# Antibody Fv designs against a putative nickel-responsive regulator

The target is a putative nickel-responsive regulator from the TACK group, possibly a single domain of it: MTEGVVRTGISLPANLLREFDELIRARGYKNRSKAISDALVHYISEYRWEMAEKEVVGVISLVYDRETRGVSDALTELEHSYSRNIISTLHVHITEDRCLEVIVARGYASDINRLAGRLMSQRGVVQLKLLTT

The starting Fv, with its heavy chain (HC) and light chain (LC) each numbered sequentially: VH: DVQLQESGPSLVKPSQTLSLTCSVTGDSVSKKSWSWIRKFPGNRLEYMGYVSRMGQRYYNPSLKSRISITRDTSKNQYYLDLNSVTTEDTATYYCANRPLEYWGQGTLVTVSA VL: DIVLTQSPATLSVTPGNSVSLSCRASQSISLDLHWYQQKSHESPRLLIKYAAVRLSGIPSRFSGSGSGTDFTLSINSVETEDFGMYFCQQSYELPWTFGGGTKLEIK

In silico complex, binder last:
Amino acid sequence: MTEGVVRTGISLPANLLREFDELIRARGYKNRSKAISDALVHYISEYRWEMAEKEVVGVISLVYDRETRGVSDALTELEHSYSRNIISTLHVHITEDRCLEVIVARGYASDINRLAGRLMSQRGVVQLKLLTT
Amino acid sequence: DVQLQESGPSLVKPSQTLSLTCSVTGDSVSKKSWSWIRKFPGNRLEYMGYVSRMGQRYYNPSLKSRISITRDTSKNQYYLDLNSVTTEDTATYYCANRPLEYWGQGTLVTVSA
Amino acid sequence: DIVLTQSPATLSVTPGNSVSLSCRASQSISLDLHWYQQKSHESPRLLIKYAAVRLSGIPSRFSGSGSGTDFTLSINSVETEDFGMYFCQQSYELPWTFGGGTKLEIK
């Protein structure tokens, strides 16, 4: 959800929340939800900063329905656009209707995650697993 | 502290190869990933590419057939080669670490007959 | 390529007043937006990483906000040393791209 708000409940230790409320009041926050959002953004950003320069090897395992019109061409086009990251591929017929494709990739985690996400979003892909080192 | 310094010619003729060196102090070229960026007249910035710690290269598709980024760990330097330059390659060239946190001072390269 | 559109192109401000600079992405880039300052004859200086995280040594009057497609750099109580160019840059997808810049100048 990138464009609106989602309402949700969380349980927190009472003393932790009290300390947080005192701190954000002292810092001029008028809205607890805003302060929590800012804390989440900082947490996510610090993690991403720490991970941004890590190069990984990943294994993408996907299963697709070979009878879906255009799926093989769509997968091939995506793999070509990430060719600098792809080390090898293995294609296996599981059944008459289903194929397994295993892709070994290397690069920055963000590039490998994006490749996996784009492959998963293709019509006809029924499952995808990503393992990174 | 990490410091980066660009060096190379300030004038290059059309059709020649533009070759720049980035000298790195305060860190090891082999332990990090490194970028080249250029700024055209009129303040347009273009990311040119990187060489990764593990030796992987990325080149902006707009330049991929003309650009090469290499490194020499014994000299603690990395390099930009841009082939077949035209006047449109006139720009200030910067080296930086890959996440663009530490930048060199920049060097203006003019491509002119 | 992801296009970053910065507005306004020029911002004239009297020192002491506050300003906001806008950067809009042509597609969602999550939090992968960074802000740079570049003064005349200097190299770019990273101010804000990942939309909102100020680098060490950057004055607290600078702050960033936003996610997805809309991002803002705010400067509370502008000081004379703040005048210059400001660029946003995305690291979501290669090639990484920069905005066209906002020039902050004295009114």

All structures and binding outcomes here are computed predictions, not measurements.

## CDR-H1, CDR-H2 and the neighboring light chain

HC W34→F ranks about level with the starting design and is not kept. Neither aromatic side chain at this CDR-H1 position makes steady contact with the target. The backbone hydrogen bond from HC M54 to target E55 disappears, with no evident cost.

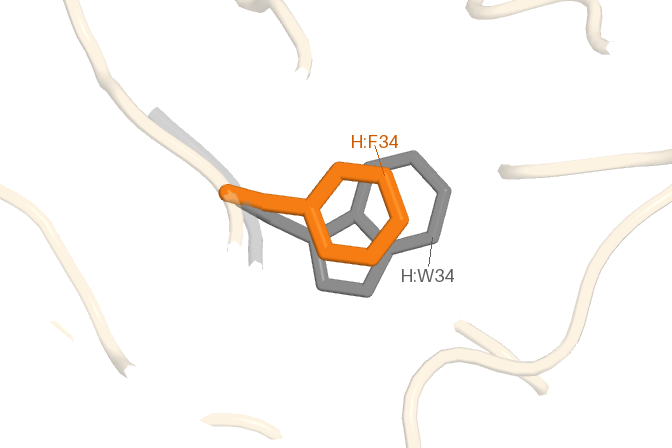
HC W34→F, with no target residue near enough to draw; close-ups show old side chains in gray, new ones in orange and target residues in blue. In every panel, a dashed line is a polar contact in that particular model; the description keeps to bonds found in a majority of the models.

HC Y50→R + HC R57→Y + LC L94→I ranks far lower than the start, and the model cannot place the antibody reliably. HC Y50, in CDR-H2, originally rests against target Y108, whereas HC R57 and LC L94 only graze target R84 and D111, respectively. Losing the aromatic contact is the likeliest cause, though this design does not isolate it.

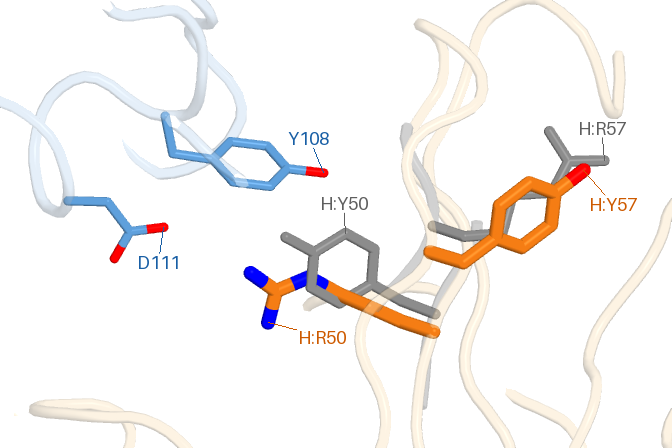
HC Y50→R and HC R57→Y, with target Y108 and D111.

HC S52→T + LC D32→W + LC K49→E also ranks lower, with an uncertain binding mode. In the start, HC S52 hydrogen-bonds to target E55 and sits against Y108, LC D32 forms a salt bridge with target R48, and the framework residue LC K49 lies along target W49. Threonine's extra methyl group might crowd the first site, or the new glutamate might be repelled by nearby target E46.

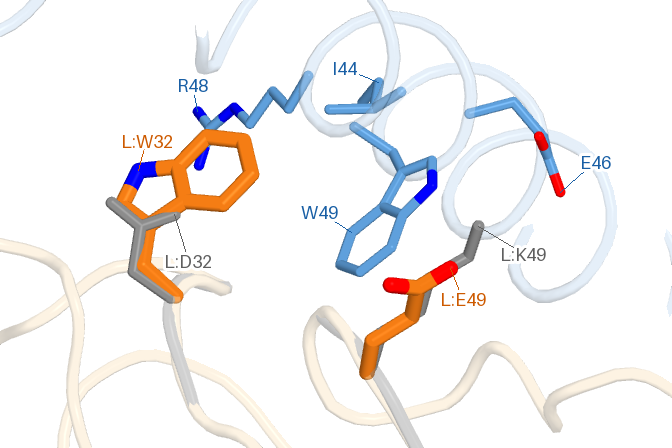
LC D32→W and LC K49→E laid onto the earlier pose, with target I44, E46, R48 and W49.

With HC R53→H + LC D32→E + LC K49→Y, the ranking is essentially unchanged, so the start stands. The histidine touches and hydrogen-bonds to target E55, which the arginine only brushed. LC E32 loses the salt bridge to target R48, while LC Y49 preserves the contact with target W49. Either these differences are minor or they cancel.

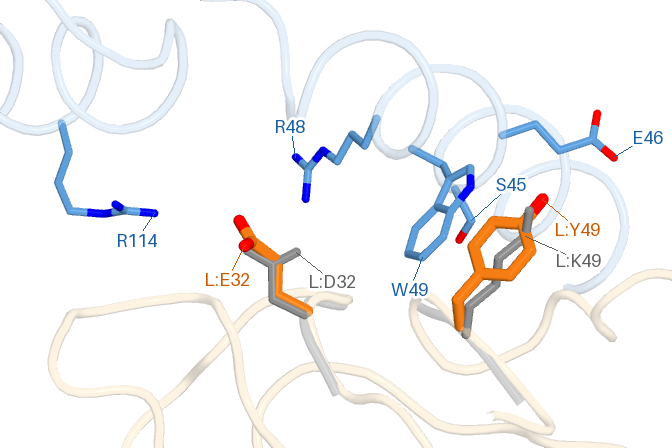
LC K49→Y and LC D32→E, with target S45, E46, R48, W49 and R114.

HC Y50→V on its own ranks lower, and the complex is no longer predicted with confidence. As a single substitution, it shows that this position matters. Valine is hydrophobic but short, and probably cannot replace the broad ring surface that tyrosine presents to target Y108.

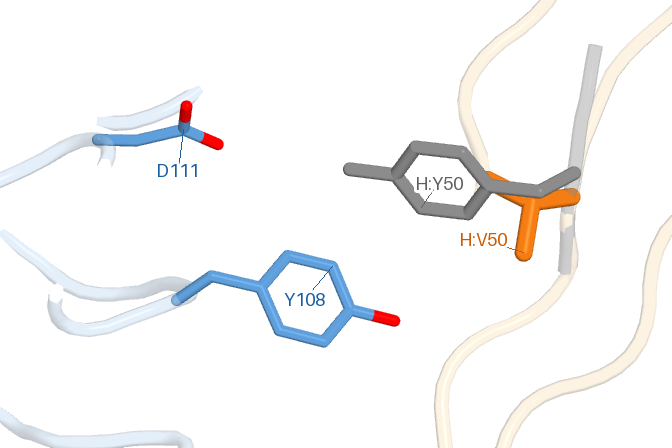
HC Y50→V, with target Y108 and D111.

HC R53→G makes no appreciable difference to the ranking and is set aside. The slight contact between the arginine and target E55 gives way to a backbone hydrogen bond with the same residue. A long, positive side chain appears unnecessary here, despite the acidic neighbor.

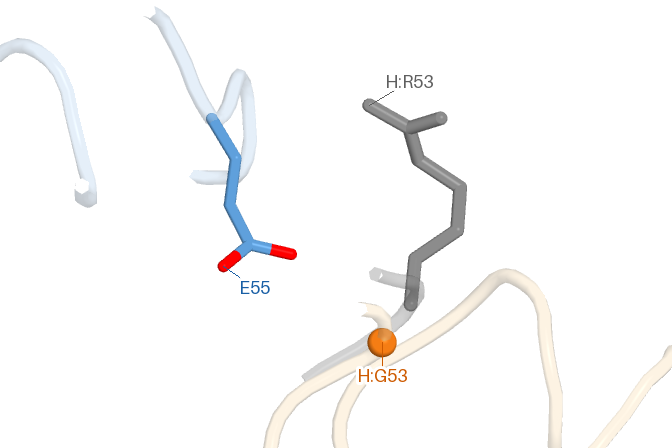
HC R53→G, with target E55.

## The light-chain loops and the heavy-chain face

LC D32→W + LC Y50→D + LC Y92→R ranks about the same as the start, which remains the best design so far. LC W32 leans on target R48 in place of the salt bridge. In CDR-L2, LC D50 still touches and hydrogen-bonds to target S45, but lacks the tyrosine's reach to R48 and W49. In CDR-L3, a backbone hydrogen bond to target R114 is lost, and LC R92 puts a like charge beside that residue. This side of the interface seems forgiving, and LC D32→W alone is unlikely to explain the earlier drop in which it took part.

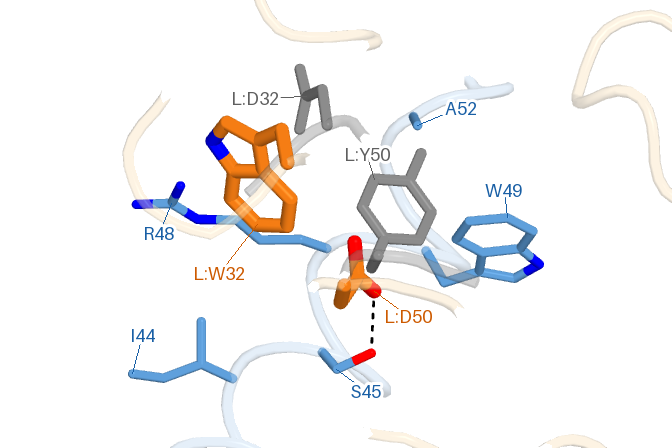
LC Y50→D and LC D32→W, with target I44, S45, R48, W49 and A52.

A far lower ranking follows HC Y50→G + HC Q56→L + HC R98→Q, with no dependable placement on the target. Glycine removes the ring beside target Y108, and leucine cannot make the side-chain hydrogen bonds that HC Q56 offers to the backbone of target R84 and R106. HC R98, in CDR-H3, lies against target E53 and Y108 and forms a salt bridge with E53, which neutral glutamine cannot do. The individual costs cannot be separated.

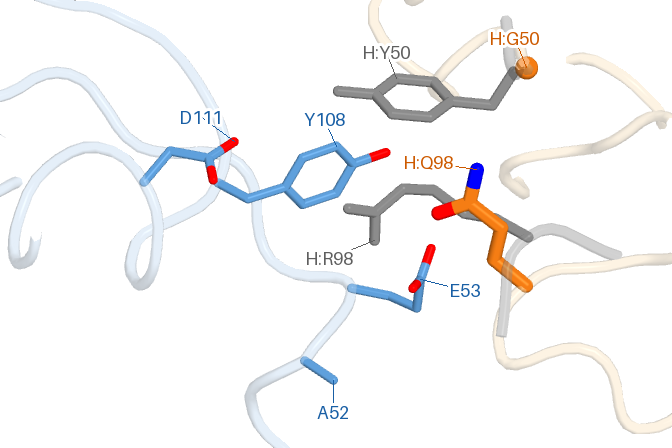
HC R98→Q and HC Y50→G laid onto the earlier pose, with target A52, E53, Y108 and D111.

HC R53→K + HC Y58→R + HC R98→W likewise ranks far lower and leaves the pose unresolved. Since HC 53 tolerates glycine, the conservative lysine is the weakest suspect. More plausibly, tryptophan forfeits the salt bridge to target E53, and arginine at HC 58 brings a repelling charge to where tyrosine rested against target R84.

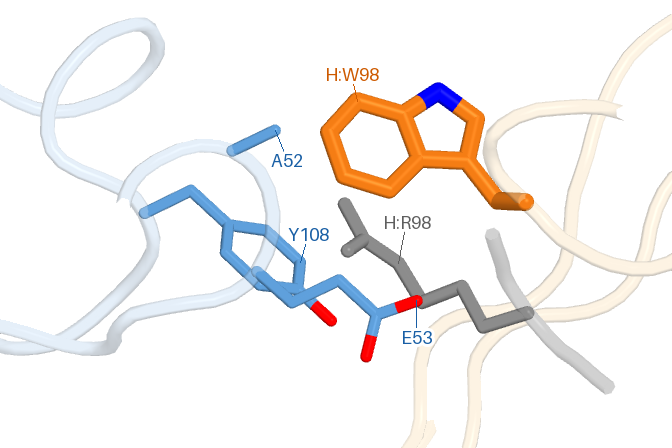
HC R98→W, with target A52, E53 and Y108.

HC E101→L + LC D32→Q + LC Y92→D ranks on a par with the start and is not carried forward. LC D92 keeps the backbone hydrogen bond to target R114 and adds a salt bridge to it. Against that, LC Q32 trades the salt bridge with target R48 for a glancing contact, HC L101 in CDR-H3 meets target W49 less closely than the glutamate did, and LC V53 loses touch with target S45. The gain and the losses may offset one another.

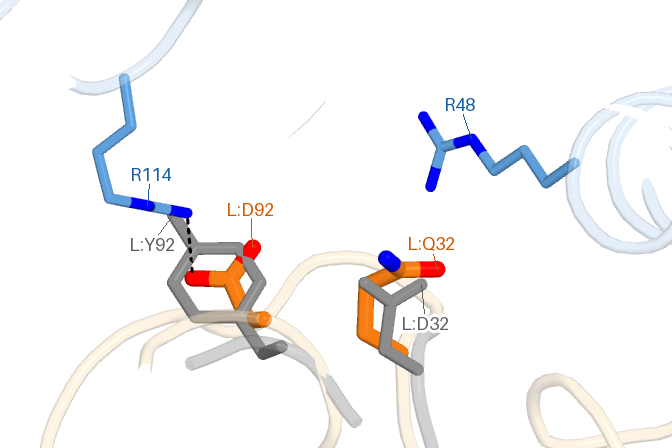
LC Y92→D and LC D32→Q, with target R48 and R114.

For HC S33→V + HC M54→I + HC R98→V, the ranking is far lower and the predicted pose unreliable. Valine cannot reproduce the hydrogen bond from HC S33 to target Y108, and isoleucine may fit against target E55 less well than flexible methionine. The salt bridge from HC R98 is again removed, a feature shared with other steep drops.

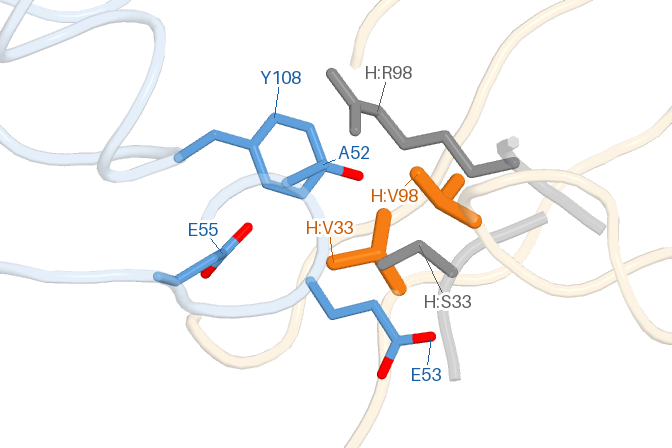
HC R98→V and HC S33→V, with target A52, E53, E55 and Y108.

## CDR-L3, CDR-H2 and adjoining positions

HC S33→G + HC E101→Q + LC E93→D ranks higher and becomes the best design so far. LC E93 was only loosely near target R114 and R118; the shorter aspartate settles against R114 and forms a salt bridge with R118. HC Q101 retains the contact with target W49 while shedding a negative charge near an acidic stretch of the target. HC G33 gives up the hydrogen bond to target Y108 and only skims E53 and Y108, so that bond appears dispensable. The new salt bridge is an attractive explanation, but the credit belongs to the combination.

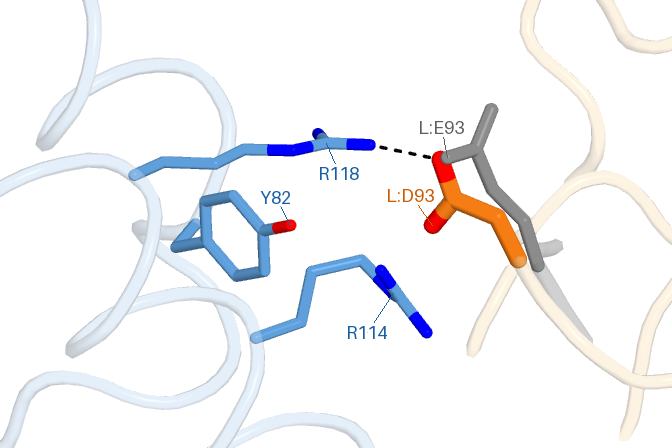
LC E93→D, with target Y82, R114 and R118.

Added to that design, HC Q56→V ranks higher again and is kept. The glutamine touched target R106 and hydrogen-bonded to its backbone. Valine loses the bond but nestles against both target R84 and R106, and neighboring HC M54 gains a contact with target V56. A compact nonpolar group probably suits the hydrocarbon stems of these arginines.

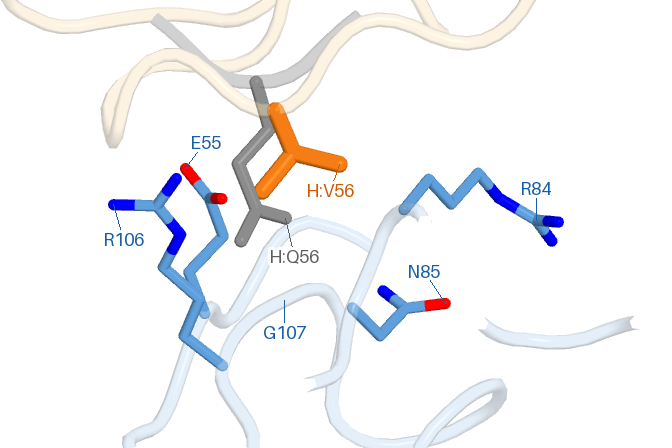
HC Q56→V, with target E55, R84, N85, R106 and G107.

HC G33→W + HC V56→Y + HC R98→W ranks far lower than the best design so far, and no trustworthy pose emerges. Large rings replace the glycine near target Y108 and the valine against R84 and R106, which may overcrowd the interface. Tryptophan also displaces HC R98, which by now hydrogen-bonds to the backbone of target A52 in addition to its contacts with E53 and Y108.

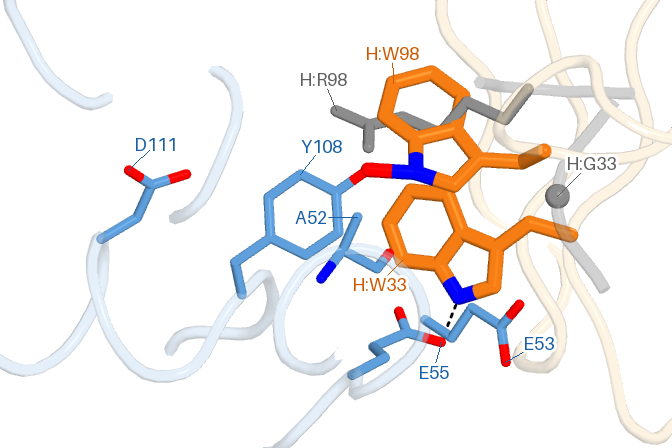
HC R98→W and HC G33→W, with target A52, E53, E55, Y108 and D111.

HC R53→S + LC A52→R + LC V53→A ranks higher and takes over as the best design so far. HC R53 had acquired a salt bridge to target E55; serine drops it and retains the backbone hydrogen bond. In CDR-L2, LC R52 just reaches target V41, where alanine had no steady contact, and LC A53 exchanges valine's contact with target H42 for faint ones with V41 and S45. LC Y50 gains a hydrogen bond to the backbone of target R48. The loop may sit better on this helix, but the contacts do not clearly explain the gain.

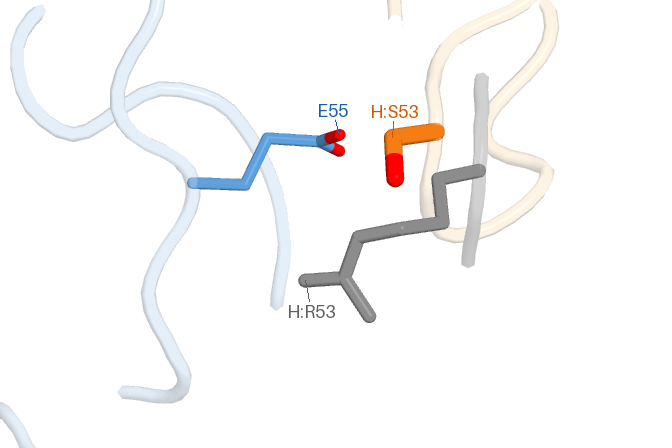
HC R53→S, with target E55.

HC R57→K leaves the ranking about where it was and is not adopted. Both side chains are positive and only graze target R84, so the interface changes little.

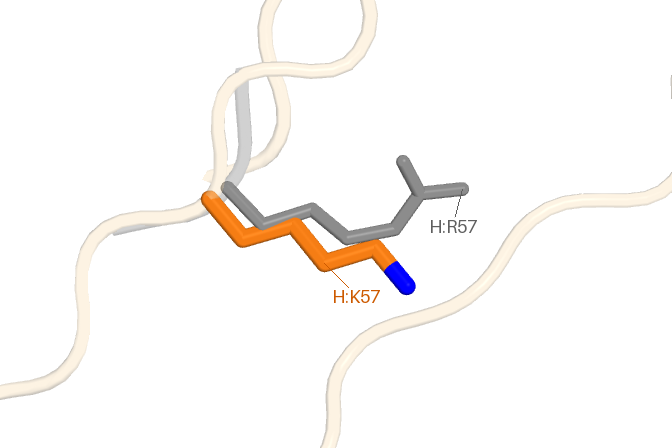
HC R57→K, with no target residue near enough to draw.

## The interface as a whole

The best design overall carries HC S33→G + HC R53→S + HC Q56→V + HC E101→Q + LC A52→R + LC V53→A + LC E93→D. It ranks far higher than the start, and its interface is predicted with confidence.

Its sequence: VH: DVQLQESGPSLVKPSQTLSLTCSVTGDSVSKKGWSWIRKFPGNRLEYMGYVSSMGVRYYNPSLKSRISITRDTSKNQYYLDLNSVTTEDTATYYCANRPLQYWGQGTLVTVSA VL: DIVLTQSPATLSVTPGNSVSLSCRASQSISLDLHWYQQKSHESPRLLIKYARARLSGIPSRFSGSGSGTDFTLSINSVETEDFGMYFCQQSYDLPWTFGGGTKLEIK

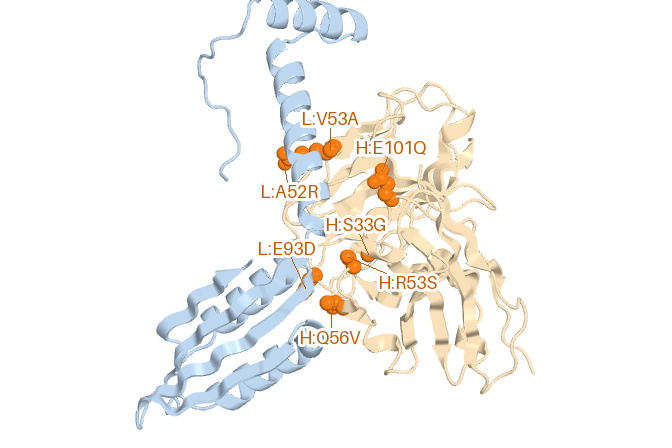
The final complex, with the target in pale blue, the binder in pale orange and side chains that differ from the start as orange spheres.

The predictions favor a heavy chain anchored around target E53 and Y108. Keep the aromatic ring of HC Y50, which in the final model also hydrogen-bonds to target D111. Keep the long, positive HC R98 too: every design lacking it ranks far lower, although it is never changed alone. Target E55 is met by HC S52 and the backbone of HC 53 and HC 54, with no need for a charge at HC 53. Target R84 and R106 favor a compact nonpolar residue at HC 56, with HC Y58 alongside.

Target W49 is surrounded by HC P99, LC L46, LC K49, LC Y50 and HC Q101, which hydrogen-bonds to it. LC K49 also pairs with target E46, and the short, acidic LC D93 forms salt bridges with target R114 and R118. LC 32, LC 50 and LC 92 appear more tolerant, and the like-charge approach of LC R54 to target R27 remains untested.

The predictions argue most directly against losing the ring at HC 50. On the evidence of combined substitutions, they also disfavor removing the charge at HC 98, adding bulk at HC 33 or HC 56, and placing arginine at HC 58 or glutamate at LC 49.